# A helical minibinder against a GNAT family N-acetyltransferase

The target is a GNAT family N-acetyltransferase from Micrococcales, possibly one domain of the full protein: MDDAADPCVDSRKRVHHVAAHSGVVSRGVSRTLTVIELDTVNARVAAELAAIHEESATAAYAHISDGPFPRGETRTRWATYTGRVALAQEGGRTIGFVAWHSDELDALYVRPEAAGTGVGTTLINTATNTTHLWVLEANAHARRFYEVRRWRASGAARRVWEGANEVEYRRG

The starting binder has 65 residues: MRELTEEQYEIAVNGLREDAEEYYKAKGDLEKLKEFLEEFEREIKKAGKYTADSFEAFMKKLYNN

Predicted complex (target, then binder):
Amino acid sequence: MDDAADPCVDSRKRVHHVAAHSGVVSRGVSRTLTVIELDTVNARVAAELAAIHEESATAAYAHISDGPFPRGETRTRWATYTGRVALAQEGGRTIGFVAWHSDELDALYVRPEAAGTGVGTTLINTATNTTHLWVLEANAHARRFYEVRRWRASGAARRVWEGANEVEYRRG
Amino acid sequence: MRELTEEQYEIAVNGLREDAEEYYKAKGDLEKLKEFLEEFEREIKKAGKYTADSFEAFMKKLYNN
């Protein structure tokens, strides 16, 4: 399936994003993409995840947020993450990742230059046992990304900070 | 609750300070920055160690004003 990738899914994200970068759909092009699930998230990998997260969110964020990107929180999140992580790599370069625990999808980020190339779809399908996620209500691009892939809003919502809700999506 | 390793702790503490500085500078409220950092220092000293869950709770204070 050749769909725009969603660079951000983060149930713990505050204020500053999370918007799918949905600009370009790569049609029928075979990419040499390797997907690797990590045994552990060490400090070096955590820094790379944080960089991809920031790059993706900043690209999606530039026109809808009014605060600085929470770089420290993001680095801390990935340095202390204990769930499962799979990387998408092209030519040895990490261009996206998915993170999940138990049956919950925690994050899906794709570098902006790889958005819309099918990487996001490949990554979400790697997290095969996930059945729910939370996405910022205002993030229309991310919501559409999941809806196209057979996720549906459950009707549950939660406040994440003043003026901002997340909504739950479920599949399967 | 799991305890942070020394490396994780340093990353978390430095990250909190960086974010708080950027947040309160952007709002022009350096007095709140000082109050926030002083509260954080007191919590570190009182706890002796930080877990991932307790650090996340404290970070939420920054963004839930």

The site comprises a target loop bearing Pro68 and Pro70 and the following helix, from Arg71 to Thr80. The binder's first helix lies along both, with its Asp19 hydrogen bonding to the backbone of target Arg71, Gly72 and Glu73. Its third helix adds packing through Phe55, Met59 and Tyr63.

All structures and effects here come from a structural model, so they are plausible but untested predictions. Each design makes one replacement in the binder and is compared with the parent sequence, the best design up to that point.

## The amino terminus beside target Thr80

The first design changes arginine 2 to tryptophan, removing a side chain that hydrogen bonds to the backbone of target Thr80. The replacement is predicted to diminish binding and is set aside. The model finds no reliable placement for the binder, perhaps because a large, rigid ring fits poorly at this edge.

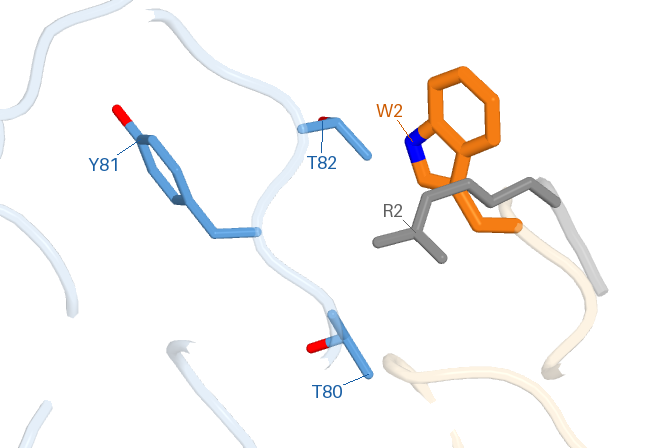
Arginine 2 to tryptophan near target Thr80, Tyr81 and Thr82, with the old side chain gray, the new one orange and the target blue. The close-ups each come from a single predicted structure, whose polar contacts are dashed; the text goes by what most predictions agree on, which may be fewer bonds.

Leucine 4 to lysine alters a residue that only grazes target Thr80. The result is a large predicted loss, and leucine stays. Docking becomes uncertain, which so faint a contact does not explain; the leucine may help hold the binder's own terminus in place.

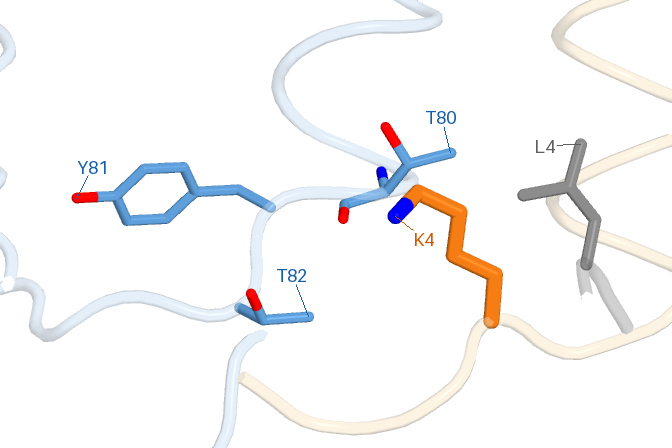
Leucine 4 to lysine, overlaid on the parent's pose near target Thr80, Tyr81 and Thr82.

## The acidic residues facing target Arg71

Glutamate 18 to aspartate shortens a side chain that forms salt bridges with target Arg71 and Arg75. Predicted binding is about the same, so the parent stands. The binder shifts and keeps only the Arg75 bridge, suggesting that the second bridge adds little.

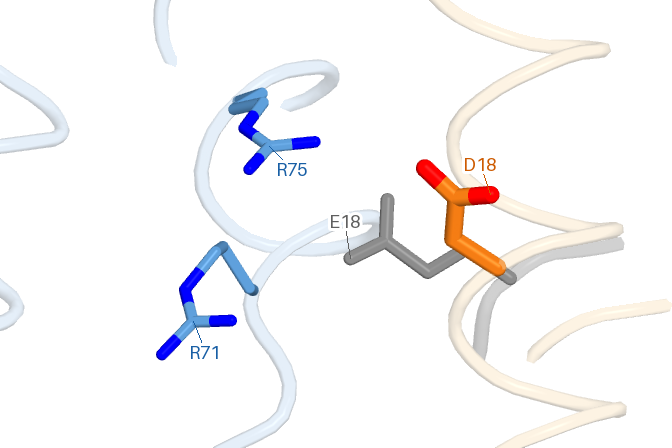
Glutamate 18 to aspartate with target Arg71 and Arg75.

Glutamate 22 to arginine reverses the charge of a residue that rests on target Pro68 and pairs with Arg71. This is predicted to boost binding, and the design becomes the parent sequence. In a shifted pose, the arginine still rests on Pro68 and hydrogen bonds to the backbone of target Phe69, although it brings a like charge near Arg71. The contacts do not settle the cause, but this position may simply do better without an acid.

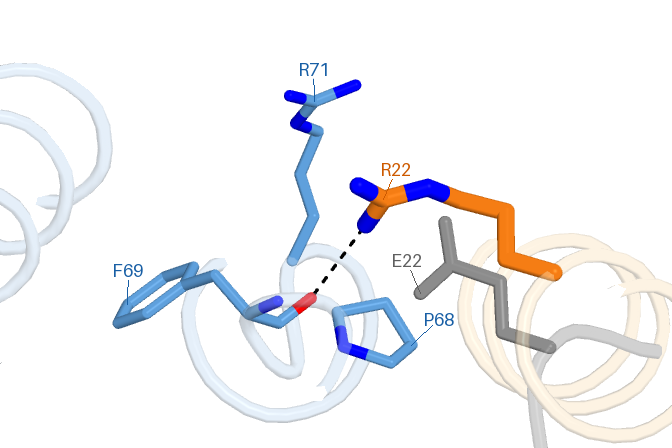
Glutamate 22 to arginine with target Pro68, Phe69 and Arg71.

## The facing helices and their margins

Glutamate 56 to methionine changes a third-helix residue with no lasting target contact. Predicted binding holds level, and the replacement is not kept. Methionine merely brushes target Glu73, probably burying too little surface to matter.

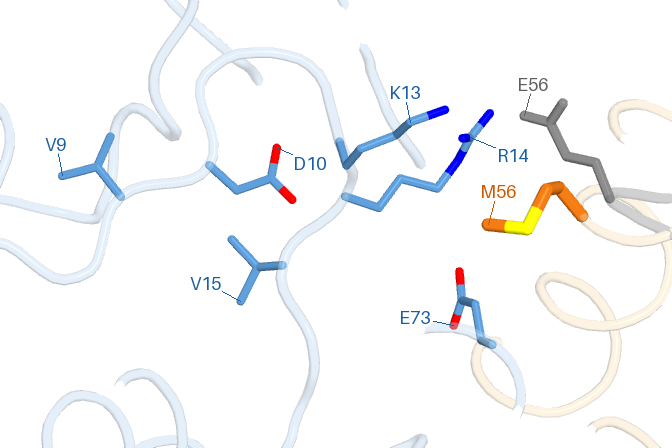
Glutamate 56 to methionine near target Glu73, Lys13 and Arg14.

Glycine 15 to lysine adds a side chain where the first helix lightly touches target Gly72. Predicted binding is much weaker, and glycine is retained. No dependable pose emerges. Facing glycines let helices approach closely, so a long side chain probably has no room here.

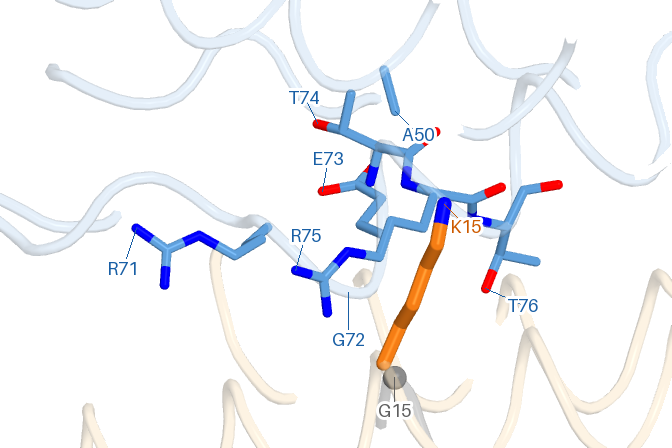
Glycine 15 to lysine, overlaid on the parent's pose beside target Gly72, Arg75 and Thr76.

Glutamate 56 to lysine reverses the charge at a position still clear of the target. There is no appreciable predicted change, and the parent stands. The binder moves and the lysine lies against target Arg12, where repulsion may offset the packing.

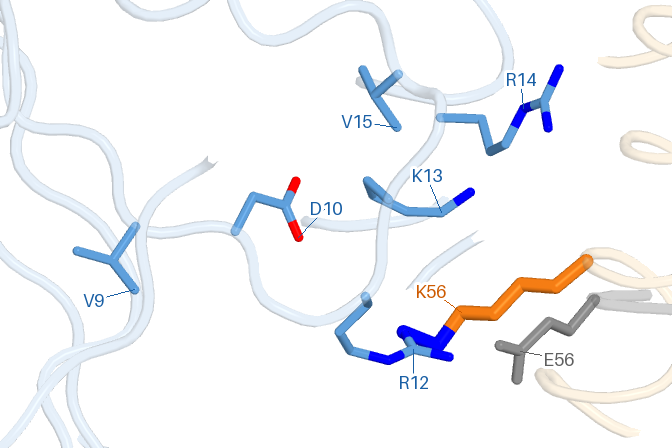
Glutamate 56 to lysine near target Asp10, Arg12 and Lys13.

Asparagine 65 to glutamate alters the binder's carboxy-terminal residue, which has no stable partner on the target. The prediction is essentially unchanged, and asparagine stays. Glutamate finds no partner either, as expected of a tail in solvent.

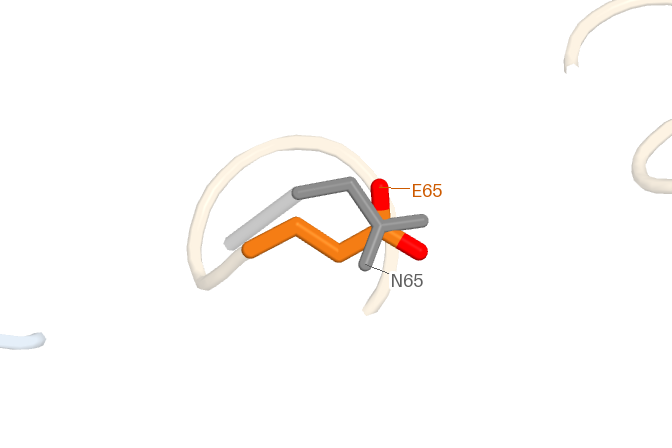
Asparagine 65 to glutamate, with no target residue near enough to show.

Tyrosine 23 to glutamate removes a ring that just reaches target Pro68. A large predicted loss follows, so tyrosine remains. The model cannot place this binder with confidence. The light contact hardly accounts for that, but the ring may support the binder's helical bundle in a way that a charged group cannot.

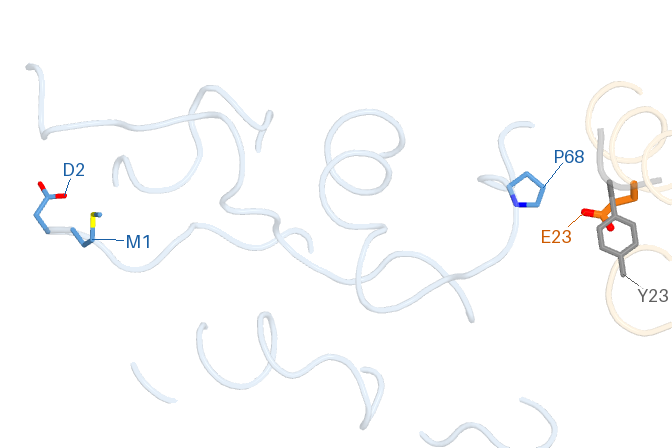
Tyrosine 23 to glutamate near target Pro68, Met1 and Asp2.

Leucine 62 to arginine changes a residue that makes no consistent target contact. Predicted binding is similar, and the design is set aside. Arginine also stays clear of the target, but the pose moves: binder Glu18 loses its bridge to target Arg71, binder Met59 leaves target Glu73, and binder Asp19 nears that same acid. These contacts apparently tolerate some rearrangement.

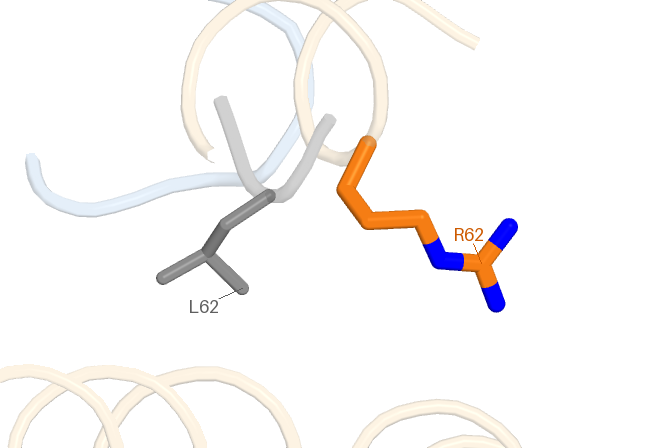
Leucine 62 to arginine, with the parent overlaid on the new pose and no target residue in range.

## The target loop and the ends of the first helix

Alanine 26 to tryptophan enlarges a residue that has no steady hold on the target. The design brings a predicted gain and becomes the parent sequence. The binder adjusts, and the indole lies across target Asp66, Gly67 and Pro68. Exposed glycine backbone and a proline ring offer a good bed for a flat aromatic group, which likely explains the gain.

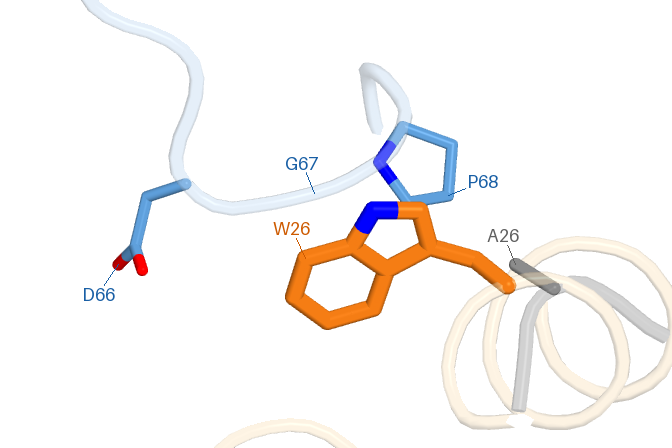
Alanine 26 to tryptophan with target Asp66, Gly67 and Pro68.

Arginine 22 to histidine replaces the residue that rests on target Pro68 and bonds to the Phe69 backbone, close to Arg71. Predicted binding is comparable, and arginine stays. Histidine keeps only the Pro68 packing. The hydrogen bond therefore seems dispensable, or its loss is balanced by relief of repulsion from Arg71.

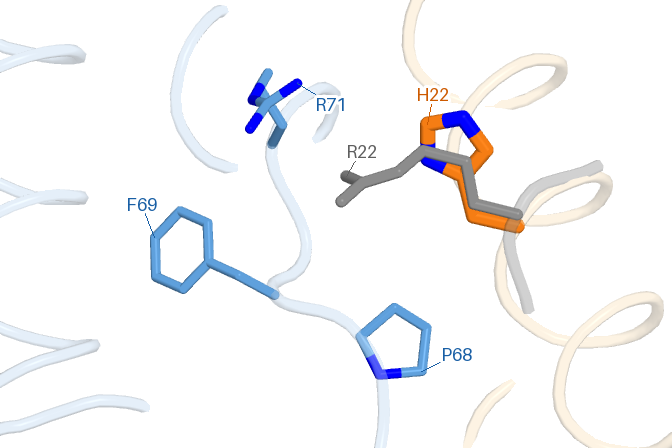
Arginine 22 to histidine with target Pro68, Phe69 and Arg71.

Arginine 2 to glutamate changes a residue that, in the current parent, sits near the like charge of target Arg12. The predicted effect is neutral, and the replacement is not adopted. The pose shifts and glutamate makes no lasting contact. Arginine thus appears unnecessary here, which points to bulk as the earlier difficulty with tryptophan, although the parents differ.

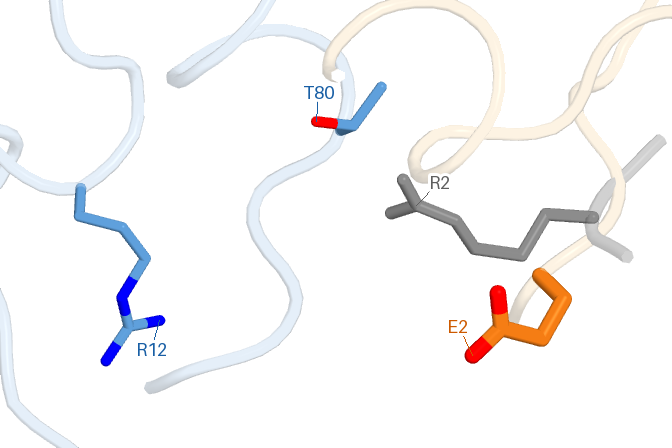
Arginine 2 to glutamate with target Arg12 and Thr80.

Tryptophan 26 to lysine exchanges the ring covering target Asp66, Gly67 and Pro68 for a flexible, charged chain. Predicted binding is weaker, so tryptophan stays. In a shifted pose, lysine only skims those residues and forms no salt bridge with Asp66. The loop seems to reward broad packing more than opposite charge.

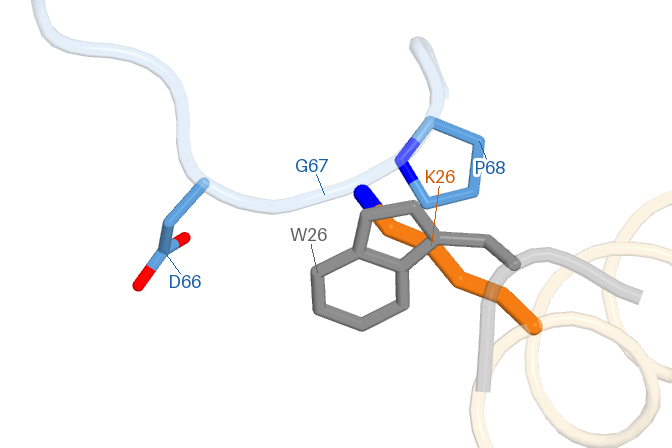
Tryptophan 26 to lysine with target Asp66, Gly67 and Pro68.

## The surface around target Thr76

Alanine 12 to tyrosine enlarges a residue in slight contact with target Thr76. No clear predicted gain or loss results, and alanine remains. Tyrosine packs against Thr76 and the binder moves. Binder Ile11 gains packing on target Thr76 and Thr80 and a backbone hydrogen bond to Thr76, but leaves Arg75, while binder Gln8 loses its hold on target Ala79 and Thr80. The exchanges probably cancel.

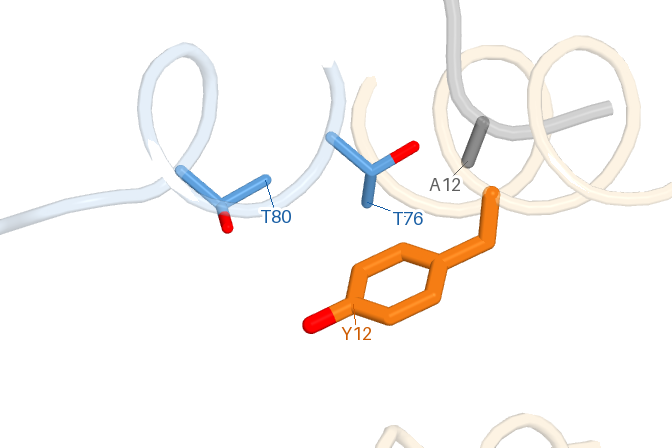
Alanine 12 to tyrosine with target Thr76 and Thr80.

Lysine 60 to glutamine removes a charge with no regular target partner. Predicted binding stays much as it is, as does the parent. Glutamine is equally unengaged, suggesting that this position lies outside the working interface.

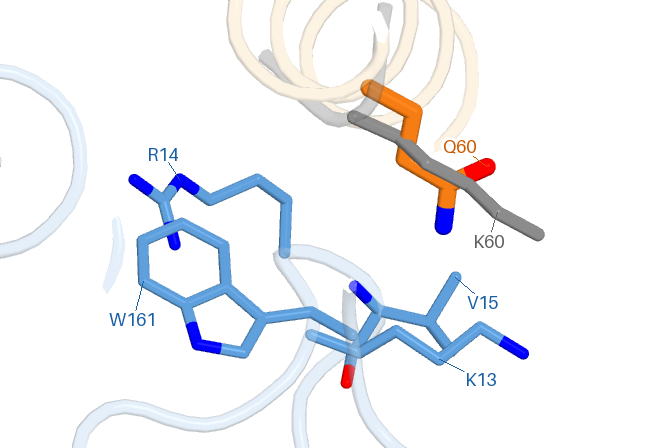
Lysine 60 to glutamine near target Lys13, Arg14 and Trp161.

Methionine 59 to phenylalanine changes a residue that leans on target Glu73. The replacement is predicted to boost binding and is carried into the parent sequence. The ring spans target Gly72, Glu73 and Thr76, probably filling the shallow hollow left by the glycine on this helix face.

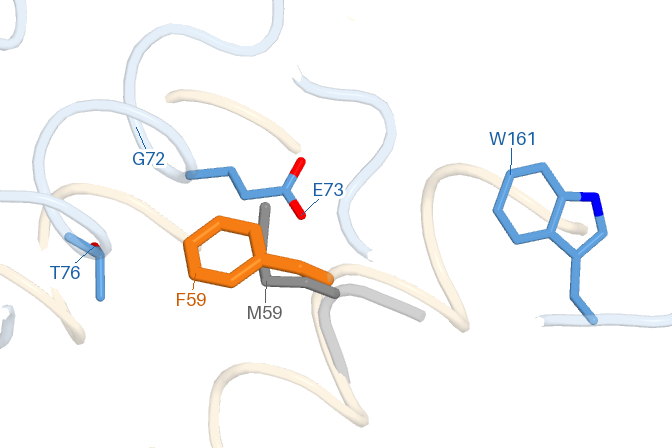
Methionine 59 to phenylalanine with target Gly72, Glu73, Thr76 and Trp161.

Glutamate 56 to methionine returns in this new parent, where the glutamate still lacks a steady contact. Predicted binding is about equal, and glutamate stays. Methionine now packs against target Thr76 and Arg77, and binder Ala52 reaches target Thr80. Added contact at this rim apparently counts for little.

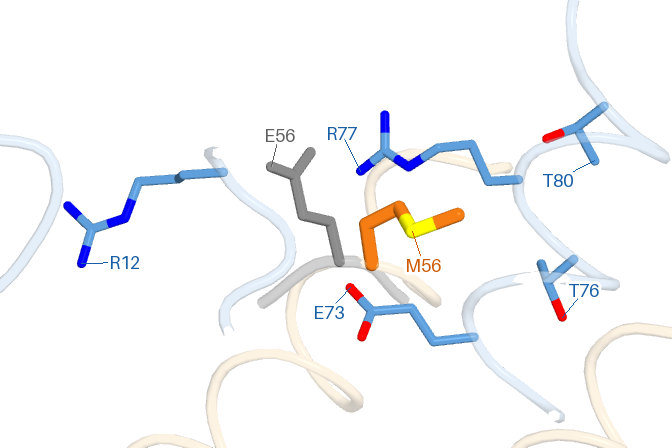
Glutamate 56 to methionine with target Thr76, Arg77 and Thr80.

Phenylalanine 59 to leucine trims the side chain spanning target Gly72, Glu73 and Thr76. This is predicted to diminish binding, and phenylalanine is retained. Leucine reaches only Glu73, as methionine did, while the shifted pose lets binder Arg2 bond to the target Thr80 backbone again. Hydrophobicity alone seems insufficient without the ring's breadth.

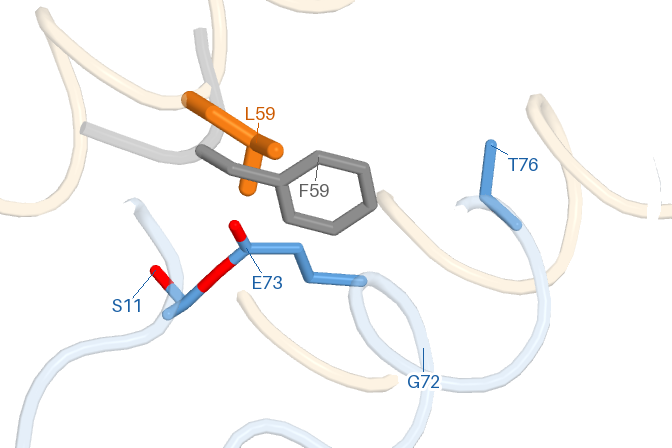
Phenylalanine 59 to leucine with target Gly72, Glu73 and Thr76.

## What the target asks of a binder

The best design combines glutamate 22 to arginine, alanine 26 to tryptophan and methionine 59 to phenylalanine. Its interface is modelled with confidence, and its predicted binding is much stronger than that of the starting binder.

Its sequence is: MRELTEEQYEIAVNGLREDAERYYKWKGDLEKLKEFLEEFEREIKKAGKYTADSFEAFFKKLYNN

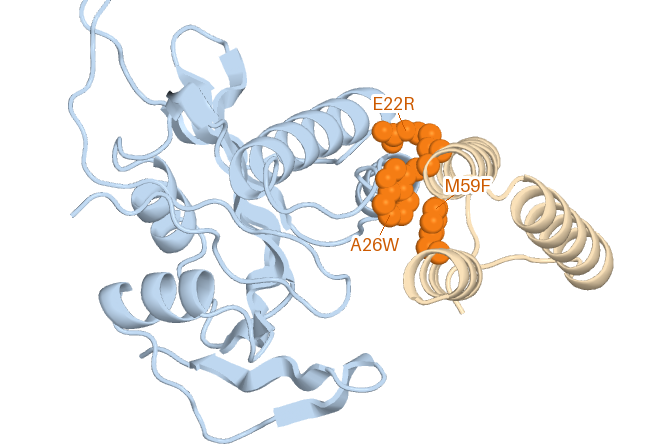
The final complex, with the target pale blue, the binder pale orange and the replaced side chains as orange spheres.

The predictions favor broad aromatic side chains at two binder positions: Trp26 over the target's Asp66 to Pro68 loop, and Phe59 across target Gly72, Glu73 and Thr76. Position 22 packs on target Pro68, where arginine is preferred to glutamate and histidine serves about as well as arginine.

Around these, binder Asp19 bonds to the start of the target helix, Glu18 pairs with target Arg75, and Tyr63 rests on target Pro70. Binder Leu4, Gln8 and Ile11 cover target Ala79 and Thr80, and Glu7 touches target Ala43. Of these supporting residues, only Leu4 and Glu18 are probed by replacement.

The predictions also favor keeping binder Leu4, Gly15 and Tyr23, where the charged replacements tried bring large losses despite the light original contacts. They argue against tryptophan at position 2, lysine at 26 and leucine at 59. Positions 12, 56, 60, 62 and 65 accept the replacements tried but offer no predicted gain.